Mutating a nanobody against an HPr family phosphocarrier protein

The target was an HPr family phosphocarrier protein from an Oscillospiraceae bacterium.

Target sequence: MKEFNIAIRSFQEVQEFVSVATVQPFQVMVGNDVQLVNAKSFIGMVSLDYSRPLRVLCDCDGDGFQNFRHQASRFLA

Starting nanobody, numbered sequentially along the chain: QVQLQESGGGLVQPGGSLRLSCAASGDISIINLYGWYRQAPGHQRELVAVKISEYLSKYTESVKGRFTISRDNARKMVYLQMNSLKPEDTAVYYCNALREYTLGGRVRYINYWGQGTQVTVSS

In silico complex, binder last:
């Protein structure tokens, strides 16, 4: 599992992050201290508590990871 | 299919209140989430509020404490109570219904939209 930290600051950022995650060819999960959701699920993502630190978990290789993290660069914490 | 019809928009002075209604009809048993979006002239449509469950709702920051989304399942209605209205709240408000499901391991979405109802806040 490869991972990186993000911050989500608005509903618009939720919608944008989900759109980036949904096009990835691998599984993407997002979690905080108490929740873990599918990053490709809008309902899952909008349910998260954004006041807590968020961690993105990717089931991918190094090339897939670098590519996804680049595409998600505006959310990096 | 799902059909949504908004009502309750209008002209109101700053500080005033409006209650928007959304009547849902058709095969609504498949709907996972209801929400309200708005679009001001020259702006993109933005999410305002979502009803995630009976006990969980979320709001965009600019309307927190002023707007309340609610749902009456028996009457198939979704509401947006808007209090302490500001000129910045002027927009067309859209009711939204989302069907989200998994097919072949992939998450899929269908969004249903109403026609919109105009809210104008001016002195």
């Amino acid at each position: 599992m490869k991972e990186f930290n993000i911050a989500i600051r608005s509903f618009q950022e939720v919608q944008e992050f989900v759109s980036v995650a949904t096009v990835q060819p691998f599984q993407v999960m997002v979690g905080n201290d108490v929740q873990l959701v599918n990053a490709k699920s809008f309902i899952g993502m909008v349910s998260l508590d954004y006041s807590r630190p968020l961690r993105v978990l990717c089931d991918c290789d190094g090339d897939g990871f670098q590519n996804f993290r680049h595409q998600a660069s505006r959310f990096l914490a | 299919q799902v059909q949504l019809q908004e009502s309750g928009g209008g002209l109101v002075q700053p500080g005033g209140s409006l209650r928007l209604s959304c009547a849902a009809s058709g095969d609504i048993s498949i709907i996972n989430l209801y929400g309200w979006y708005r679009q001001a002239p020259g702006h993109q449509r933005e999410l305002v509020a979502v009803k995630i469950s009976e006990y969980l709702s979320k709001y965009t920051e600019s309307v927190k404490g002023r707007f309340t989304i609610s749902r009456d399942n028996a009457r198939k209605m979704v509401y947006l109570q808007m209090n302490s209205l500001k000129p910045e709240d002027t927009a067309v408000y859209y009711c939204n219904a989302l069907r989200e499901y998994t097919l072949g391991g992939r998450v899929r979405y269908i969004n249903y939209w109403g026609q919109g109802t105009q809210v104008t806040v001016s002195s």

All structures and effects described here were computed, and none was measured.

The Y59H/L98P variant was predicted to bind less tightly than the starting design, which remained the current lead. In CDR2, Tyr59 had only grazed the target's Phe11, while Leu98 in CDR3 had rested against the target's Ile43. The variant could not be placed reliably. Proline may have shortened that hydrophobic contact or strained the loop, but the two mutations were not separated.

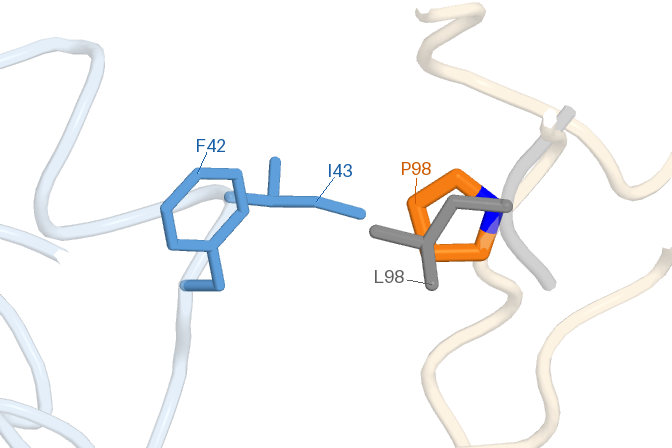
L98P near the target's Phe42 and Ile43, with the old side chain in gray, the new one in orange and target residues in blue. Here and below, any dashes link polar atoms that lie close in one sampled model; the text follows the consensus of the predictions, so the two can differ.

With K58M in place, modelled binding was worse than for the current lead. Lys58 in CDR2 had lain against the target's Phe11 and hydrogen-bonded to the backbone of its Val46, Ser47 and Leu48. Methionine offers a similar nonpolar stem but no amino group to donate to backbone carbonyls, which probably explains why the model found no convincing placement.

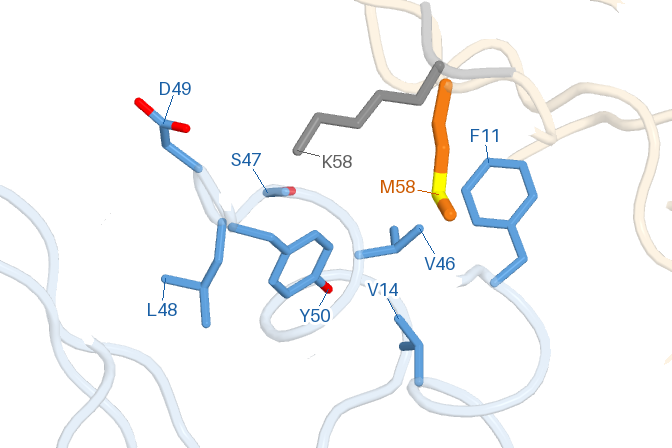
K58M laid onto the earlier design's pose, near the target's Phe11, Val46, Ser47 and Leu48.

E100L was expected to weaken binding. Glu100 in CDR3 had touched the target's Ser41 and Ile43, forming hydrogen bonds to Ser41 and the Ile43 backbone. With leucine, the binding geometry became uncertain. A hydrophobic side chain might seem a good neighbour for isoleucine, but this site appeared to need a hydrogen-bond acceptor.

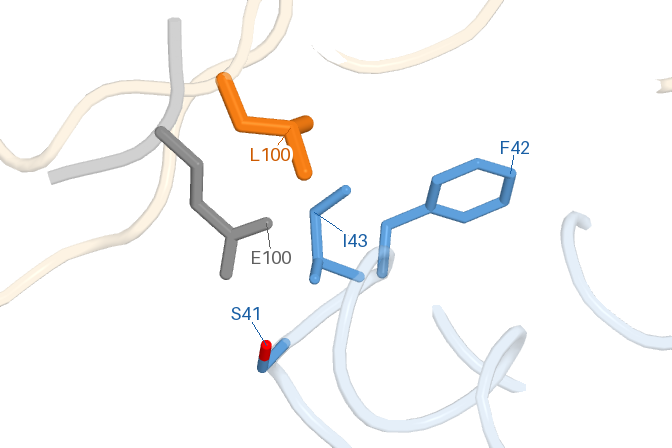
E100L beside the target's Ser41, Phe42 and Ile43.

For E100I, predicted affinity fell below that of the current lead. Isoleucine branches closer to the backbone than leucine, yet it also gave no dependable model of the complex. Neither side chain can accept a hydrogen bond from the target's Ser41 or Ile43 backbone, so the missing carboxylate was the likely common cause.

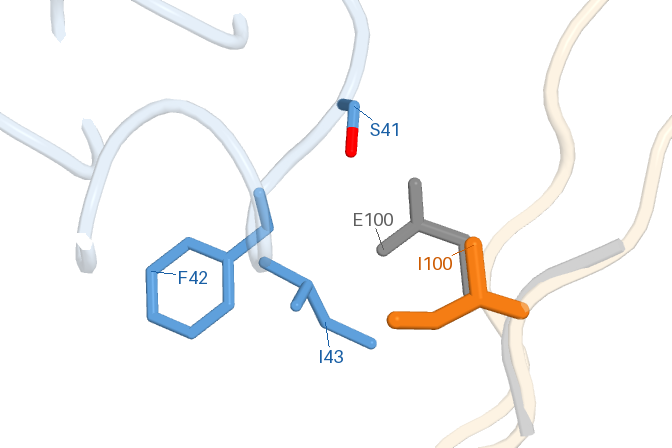
E100I laid onto the earlier design's pose, beside the target's Ser41, Phe42 and Ile43.

Swapped into the current lead, L33H impaired computed binding. Leu33 in CDR1 had been one of several binder residues gathered around the target's Ile43. The histidine variant had no well-defined placement, perhaps because a flat, polar ring fits against isoleucine less well than leucine's branched hydrocarbon.

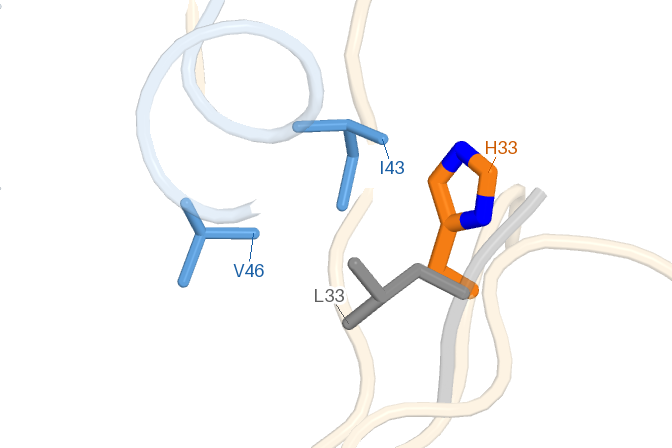
L33H near the target's Ile43 and Val46.

L33M/E100L seemed to hurt binding in the prediction. Methionine kept binder position 33 hydrophobic beside the target's Ile43, but leucine again removed the carboxylate that had bonded to the target's Ser41 and Ile43 backbone. The model did not settle on a complex. Since E100L had already been unfavourable alone, this said little about methionine.

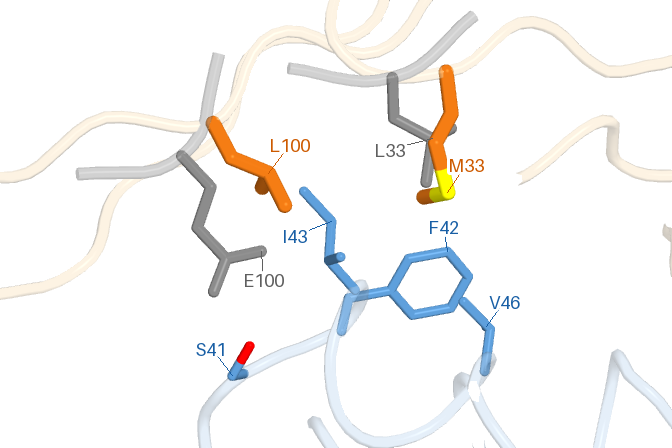
L33M/E100L near the target's Ser41, Phe42, Ile43 and Val46.

The N32L variant was predicted to hold the target less tightly than the current lead. Asn32 in CDR1 had leaned on the target's Ile43, and leucine looked like a natural partner for that side chain. Its placement was nevertheless unreliable, and the contacts did not explain the loss. Possibly this loop position preferred a polar residue.

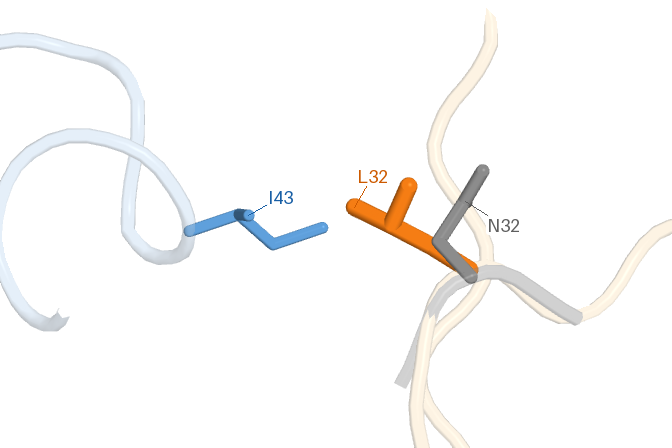
N32L laid onto the earlier design's pose, next to the target's Ile43.

With L33F/V50I in place, the target was engaged less well in the model. Leu33 had contacted the target's Ile43, while Val50 in CDR2 had just brushed its Phe11 and Val46. Both replacements added hydrophobic bulk, and no trustworthy arrangement emerged. Crowding was plausible, although it could not be assigned to either mutation.

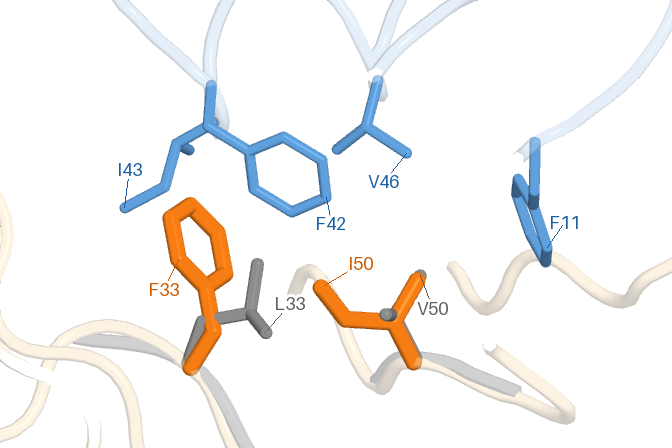
L33F/V50I laid onto the earlier design's pose, near the target's Phe11, Phe42, Ile43 and Val46.

L98N was expected to weaken binding. Asparagine is close to leucine in size, but it put a polar amide where CDR3 had met the target's Ile43, and the docking became uncertain. Burying an amide against hydrocarbon costs it its bonds to water, so this position probably needed leucine's nonpolar surface.

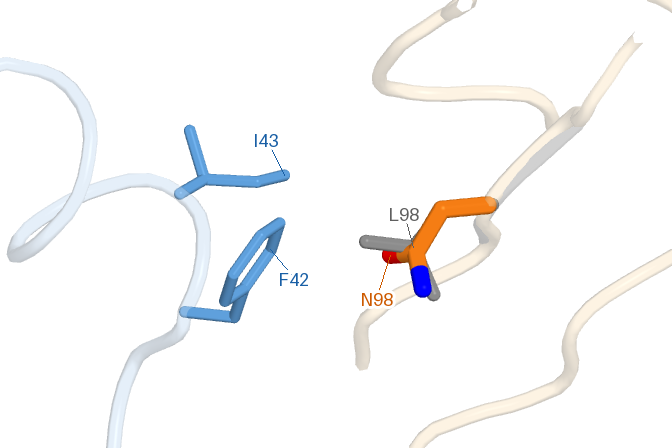
L98N near the target's Phe42 and Ile43.

Predicted affinity with V107A was lower than for the current lead. Val107 in CDR3 had sat against Lys40 in a target loop. Lysine has a long nonpolar stem that valine can cover, and alanine may have been too small to do so. The variant's position on the target was left unresolved.

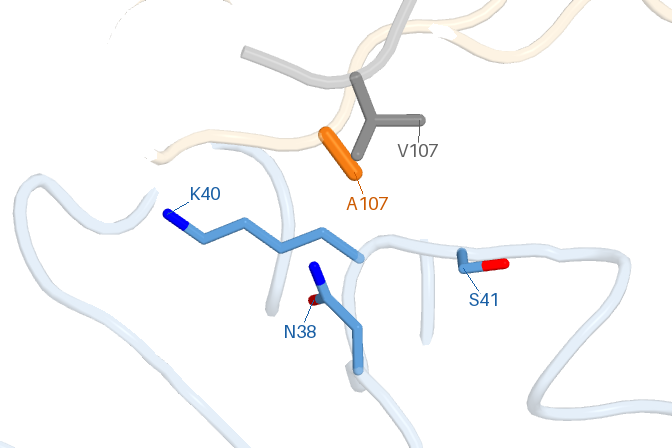
V107A near the target's Asn38, Lys40 and Ser41.

Introduced into the current lead, I52S impaired modelled binding. Ile52 in CDR2 had made a hydrophobic contact with Val46 on a target helix. Serine is both smaller and polar, and it presumably left that valine poorly covered. No reliable complex was obtained to show what replaced the contact.

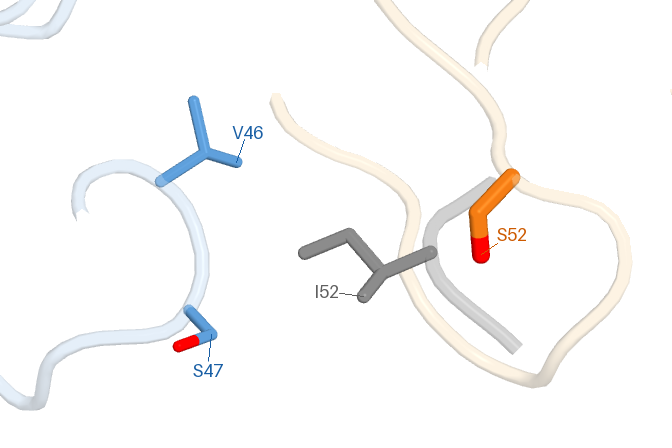
I52S near the target's Val46 and Ser47.

Y59F/V107D appeared to hurt computed binding. Phenylalanine removed the hydroxyl from Tyr59, a marginal neighbour of the target's Phe11, and aspartate replaced the valine beside the target's Lys40. A salt bridge was conceivable, but the placement was too uncertain to support one. As with V107A, losing valine's nonpolar contact could have mattered, though Y59F might also have contributed.

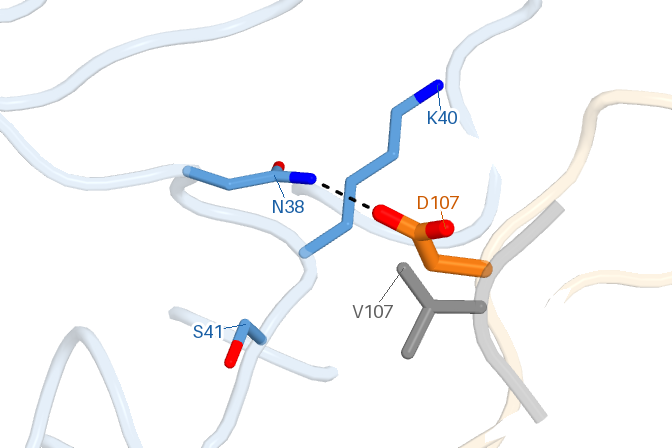
V107D near the target's Asn38, Lys40 and Ser41.

The Y59H/R99H variant was predicted to bind more tightly than the current lead and took its place. His59 grazed the target's Phe11 much as tyrosine had, and neither arginine nor histidine at CDR3 position 99 made a consistent target contact. The binder's Glu100, however, gained a hydrogen bond to the backbone of the target's Phe42. The benefit may therefore have come indirectly, through a shift in the loop, and neither mutation could be credited alone. Because His59 was tolerated here, proline became the likelier cause of the earlier Y59H/L98P loss.

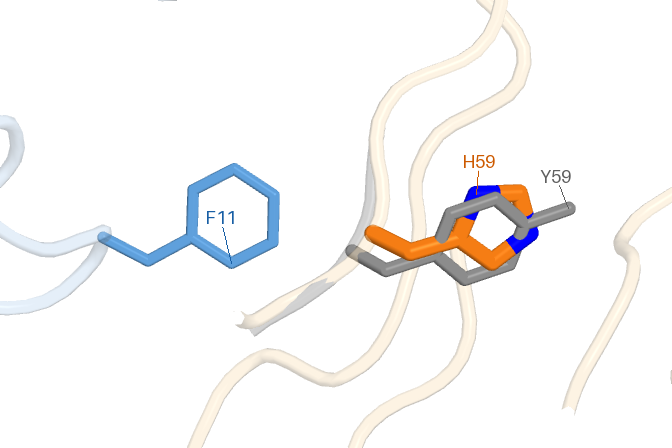
Y59H near the target's Phe11.

With L98F in place, predicted binding was far worse than for the current lead. Phenylalanine kept the position hydrophobic, but Leu98's contact with the target's Ile43 gave way to a poorly defined complex. The ring may have been too bulky. Together with the proline and asparagine variants, this suggested a need for leucine's shape as well as its nonpolar character.

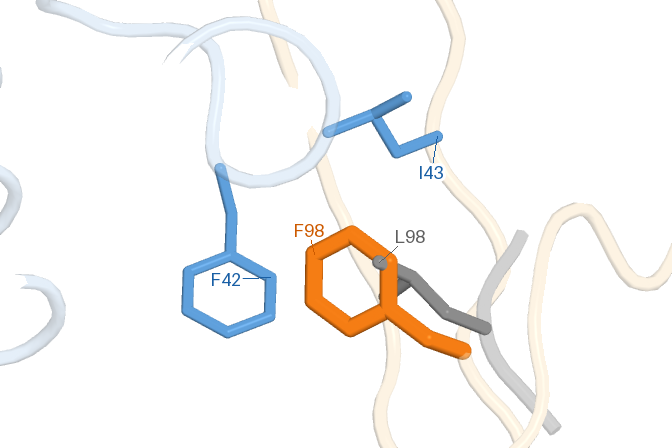
L98F near the target's Phe42 and Ile43.

E100D was expected to weaken binding greatly. In the current lead, Glu100 hydrogen-bonded to the target's Ser41 and to the backbone of its Phe42 and Ile43. Aspartate kept the negative charge but was one methylene shorter, and the model could not position the variant with confidence. Charge alone was apparently insufficient, as the carboxylate also had to reach its partners.

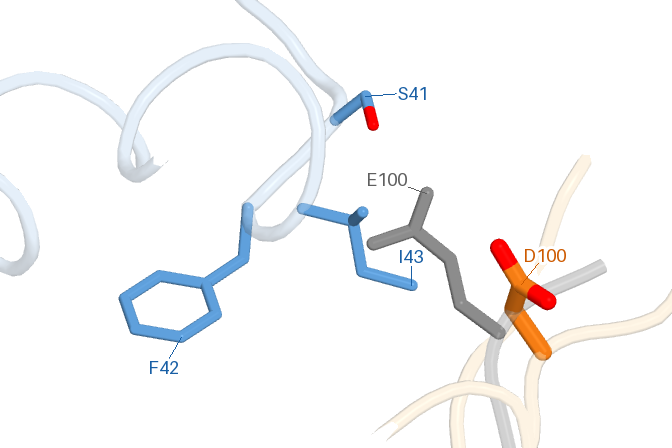
E100D laid onto the earlier design's pose, beside the target's Ser41, Phe42 and Ile43.

For K58H, computed affinity dropped far below that of the current lead, and the binding arrangement was unclear. Histidine can donate hydrogen bonds, but it is shorter than lysine and usually uncharged. Like methionine, it probably could not reproduce an amino group reaching past the target's Phe11 to the backbone of its Val46, Ser47 and Leu48.

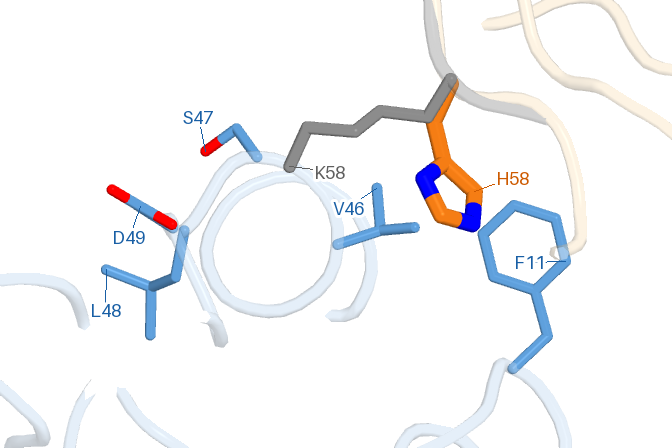
K58H laid onto the earlier design's pose, near the target's Phe11, Val46, Ser47 and Leu48.

Swapped into the current lead, Y109R boosted predicted binding and was carried forward. Tyr109 in CDR3 had hydrogen-bonded to the backbone of the target's Lys40 and Phe42. Arginine kept the Lys40 bond, gave up the one to Phe42 and formed a new one to Thr22 on a target helix. The binder's Glu100 also lost its bond to the target's Ile43 backbone. Arginine's long, flexible side chain and multiple donors may have suited this polar spot well enough to outweigh those losses.

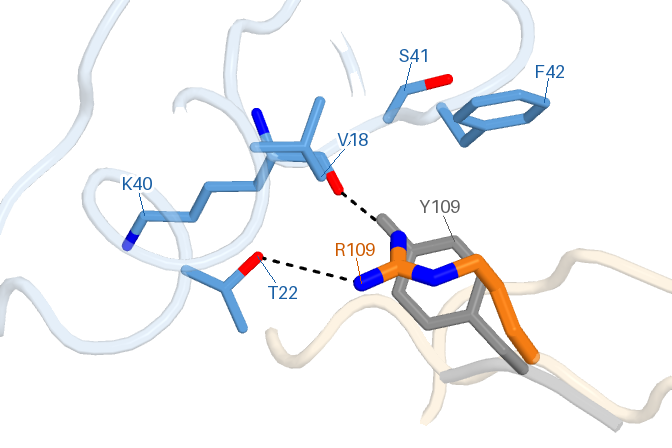
Y109R near the target's Val18, Thr22, Lys40, Ser41 and Phe42.

N32R seemed to help binding in the model, and this variant became the current lead. Arg32 made only glancing contact with the target's Ile43, less than asparagine had, while the neighbouring Leu33 gained a contact with the target's Phe42. A small rearrangement of CDR1 may have been responsible. Given the loss with leucine, binder position 32 appeared to favour a polar residue over added hydrophobic contact.

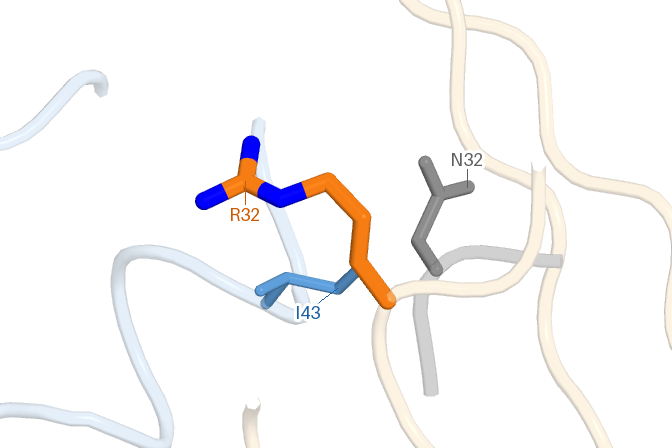
N32R next to the target's Ile43.

The V50F variant was predicted to bind far less tightly than the current lead and was set aside. Val50 by then lay against the target's Phe11, and phenylalanine reached both Phe11 and Val46. However, the binder's Ile52 lost its contact with that valine and met the target's Ile43 instead. The ring probably displaced a well-fitted neighbour, so its extra contact came at the expense of the overall fit.

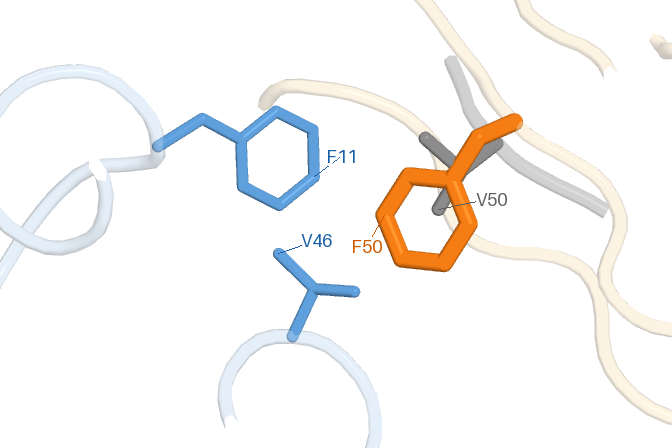
V50F near the target's Phe11 and Val46.

The best design overall carried N32R/Y59H/R99H/Y109R. It was predicted to bind far better than the starting nanobody, and its interface was modelled with confidence.

Final sequence: QVQLQESGGGLVQPGGSLRLSCAASGDISIIRLYGWYRQAPGHQRELVAVKISEYLSKHTESVKGRFTISRDNARKMVYLQMNSLKPEDTAVYYCNALHEYTLGGRVRRINYWGQGTQVTVSS

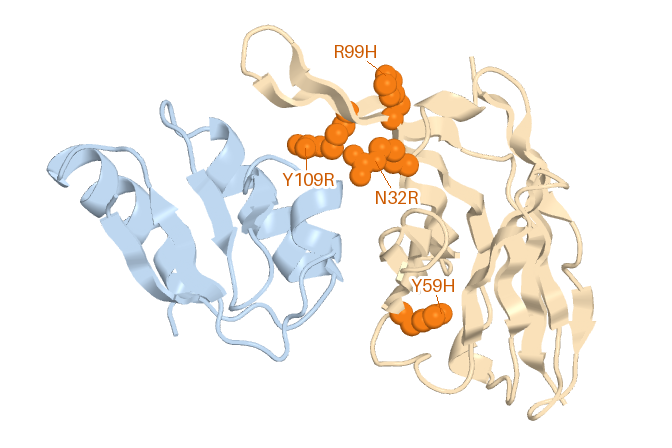
The whole final complex, with the target in pale blue, the binder in pale orange and side chains that differ from the start as orange spheres.

The predictions favoured a binder that covered the target's hydrophobic helical residues with closely fitting side chains. The binder's Leu33 and Leu98 met the target's Phe42 and Ile43, and Ile52 covered its Val46 and Ser47, with Leu56 also touching that serine. Val50 and the framework residues Leu47 and Thr60 lay against the target's Phe11, and Val107 rested on its Lys40. Among these, only positions 33, 50, 52, 98 and 107 were varied, and each fared best with its original aliphatic residue.

The predictions also favoured long polar side chains that could reach the target's backbone. Lys58 bonded to the target's Val46, Ser47 and Leu48 backbone, Glu100 to its Ser41 and Phe42 backbone, and Arg109 to its Lys40 backbone. The bond from Arg109 to the target's Thr22 was not evident in the final model. Positions with little direct contact left room for predicted gains, through arginine at 32 and the paired histidines at 59 and 99. The changes to avoid were shortening Lys58 or Glu100 or removing their charged ends, making the hydrophobic contacts smaller or polar, placing leucine at 32, and putting phenylalanine at 50 or 98.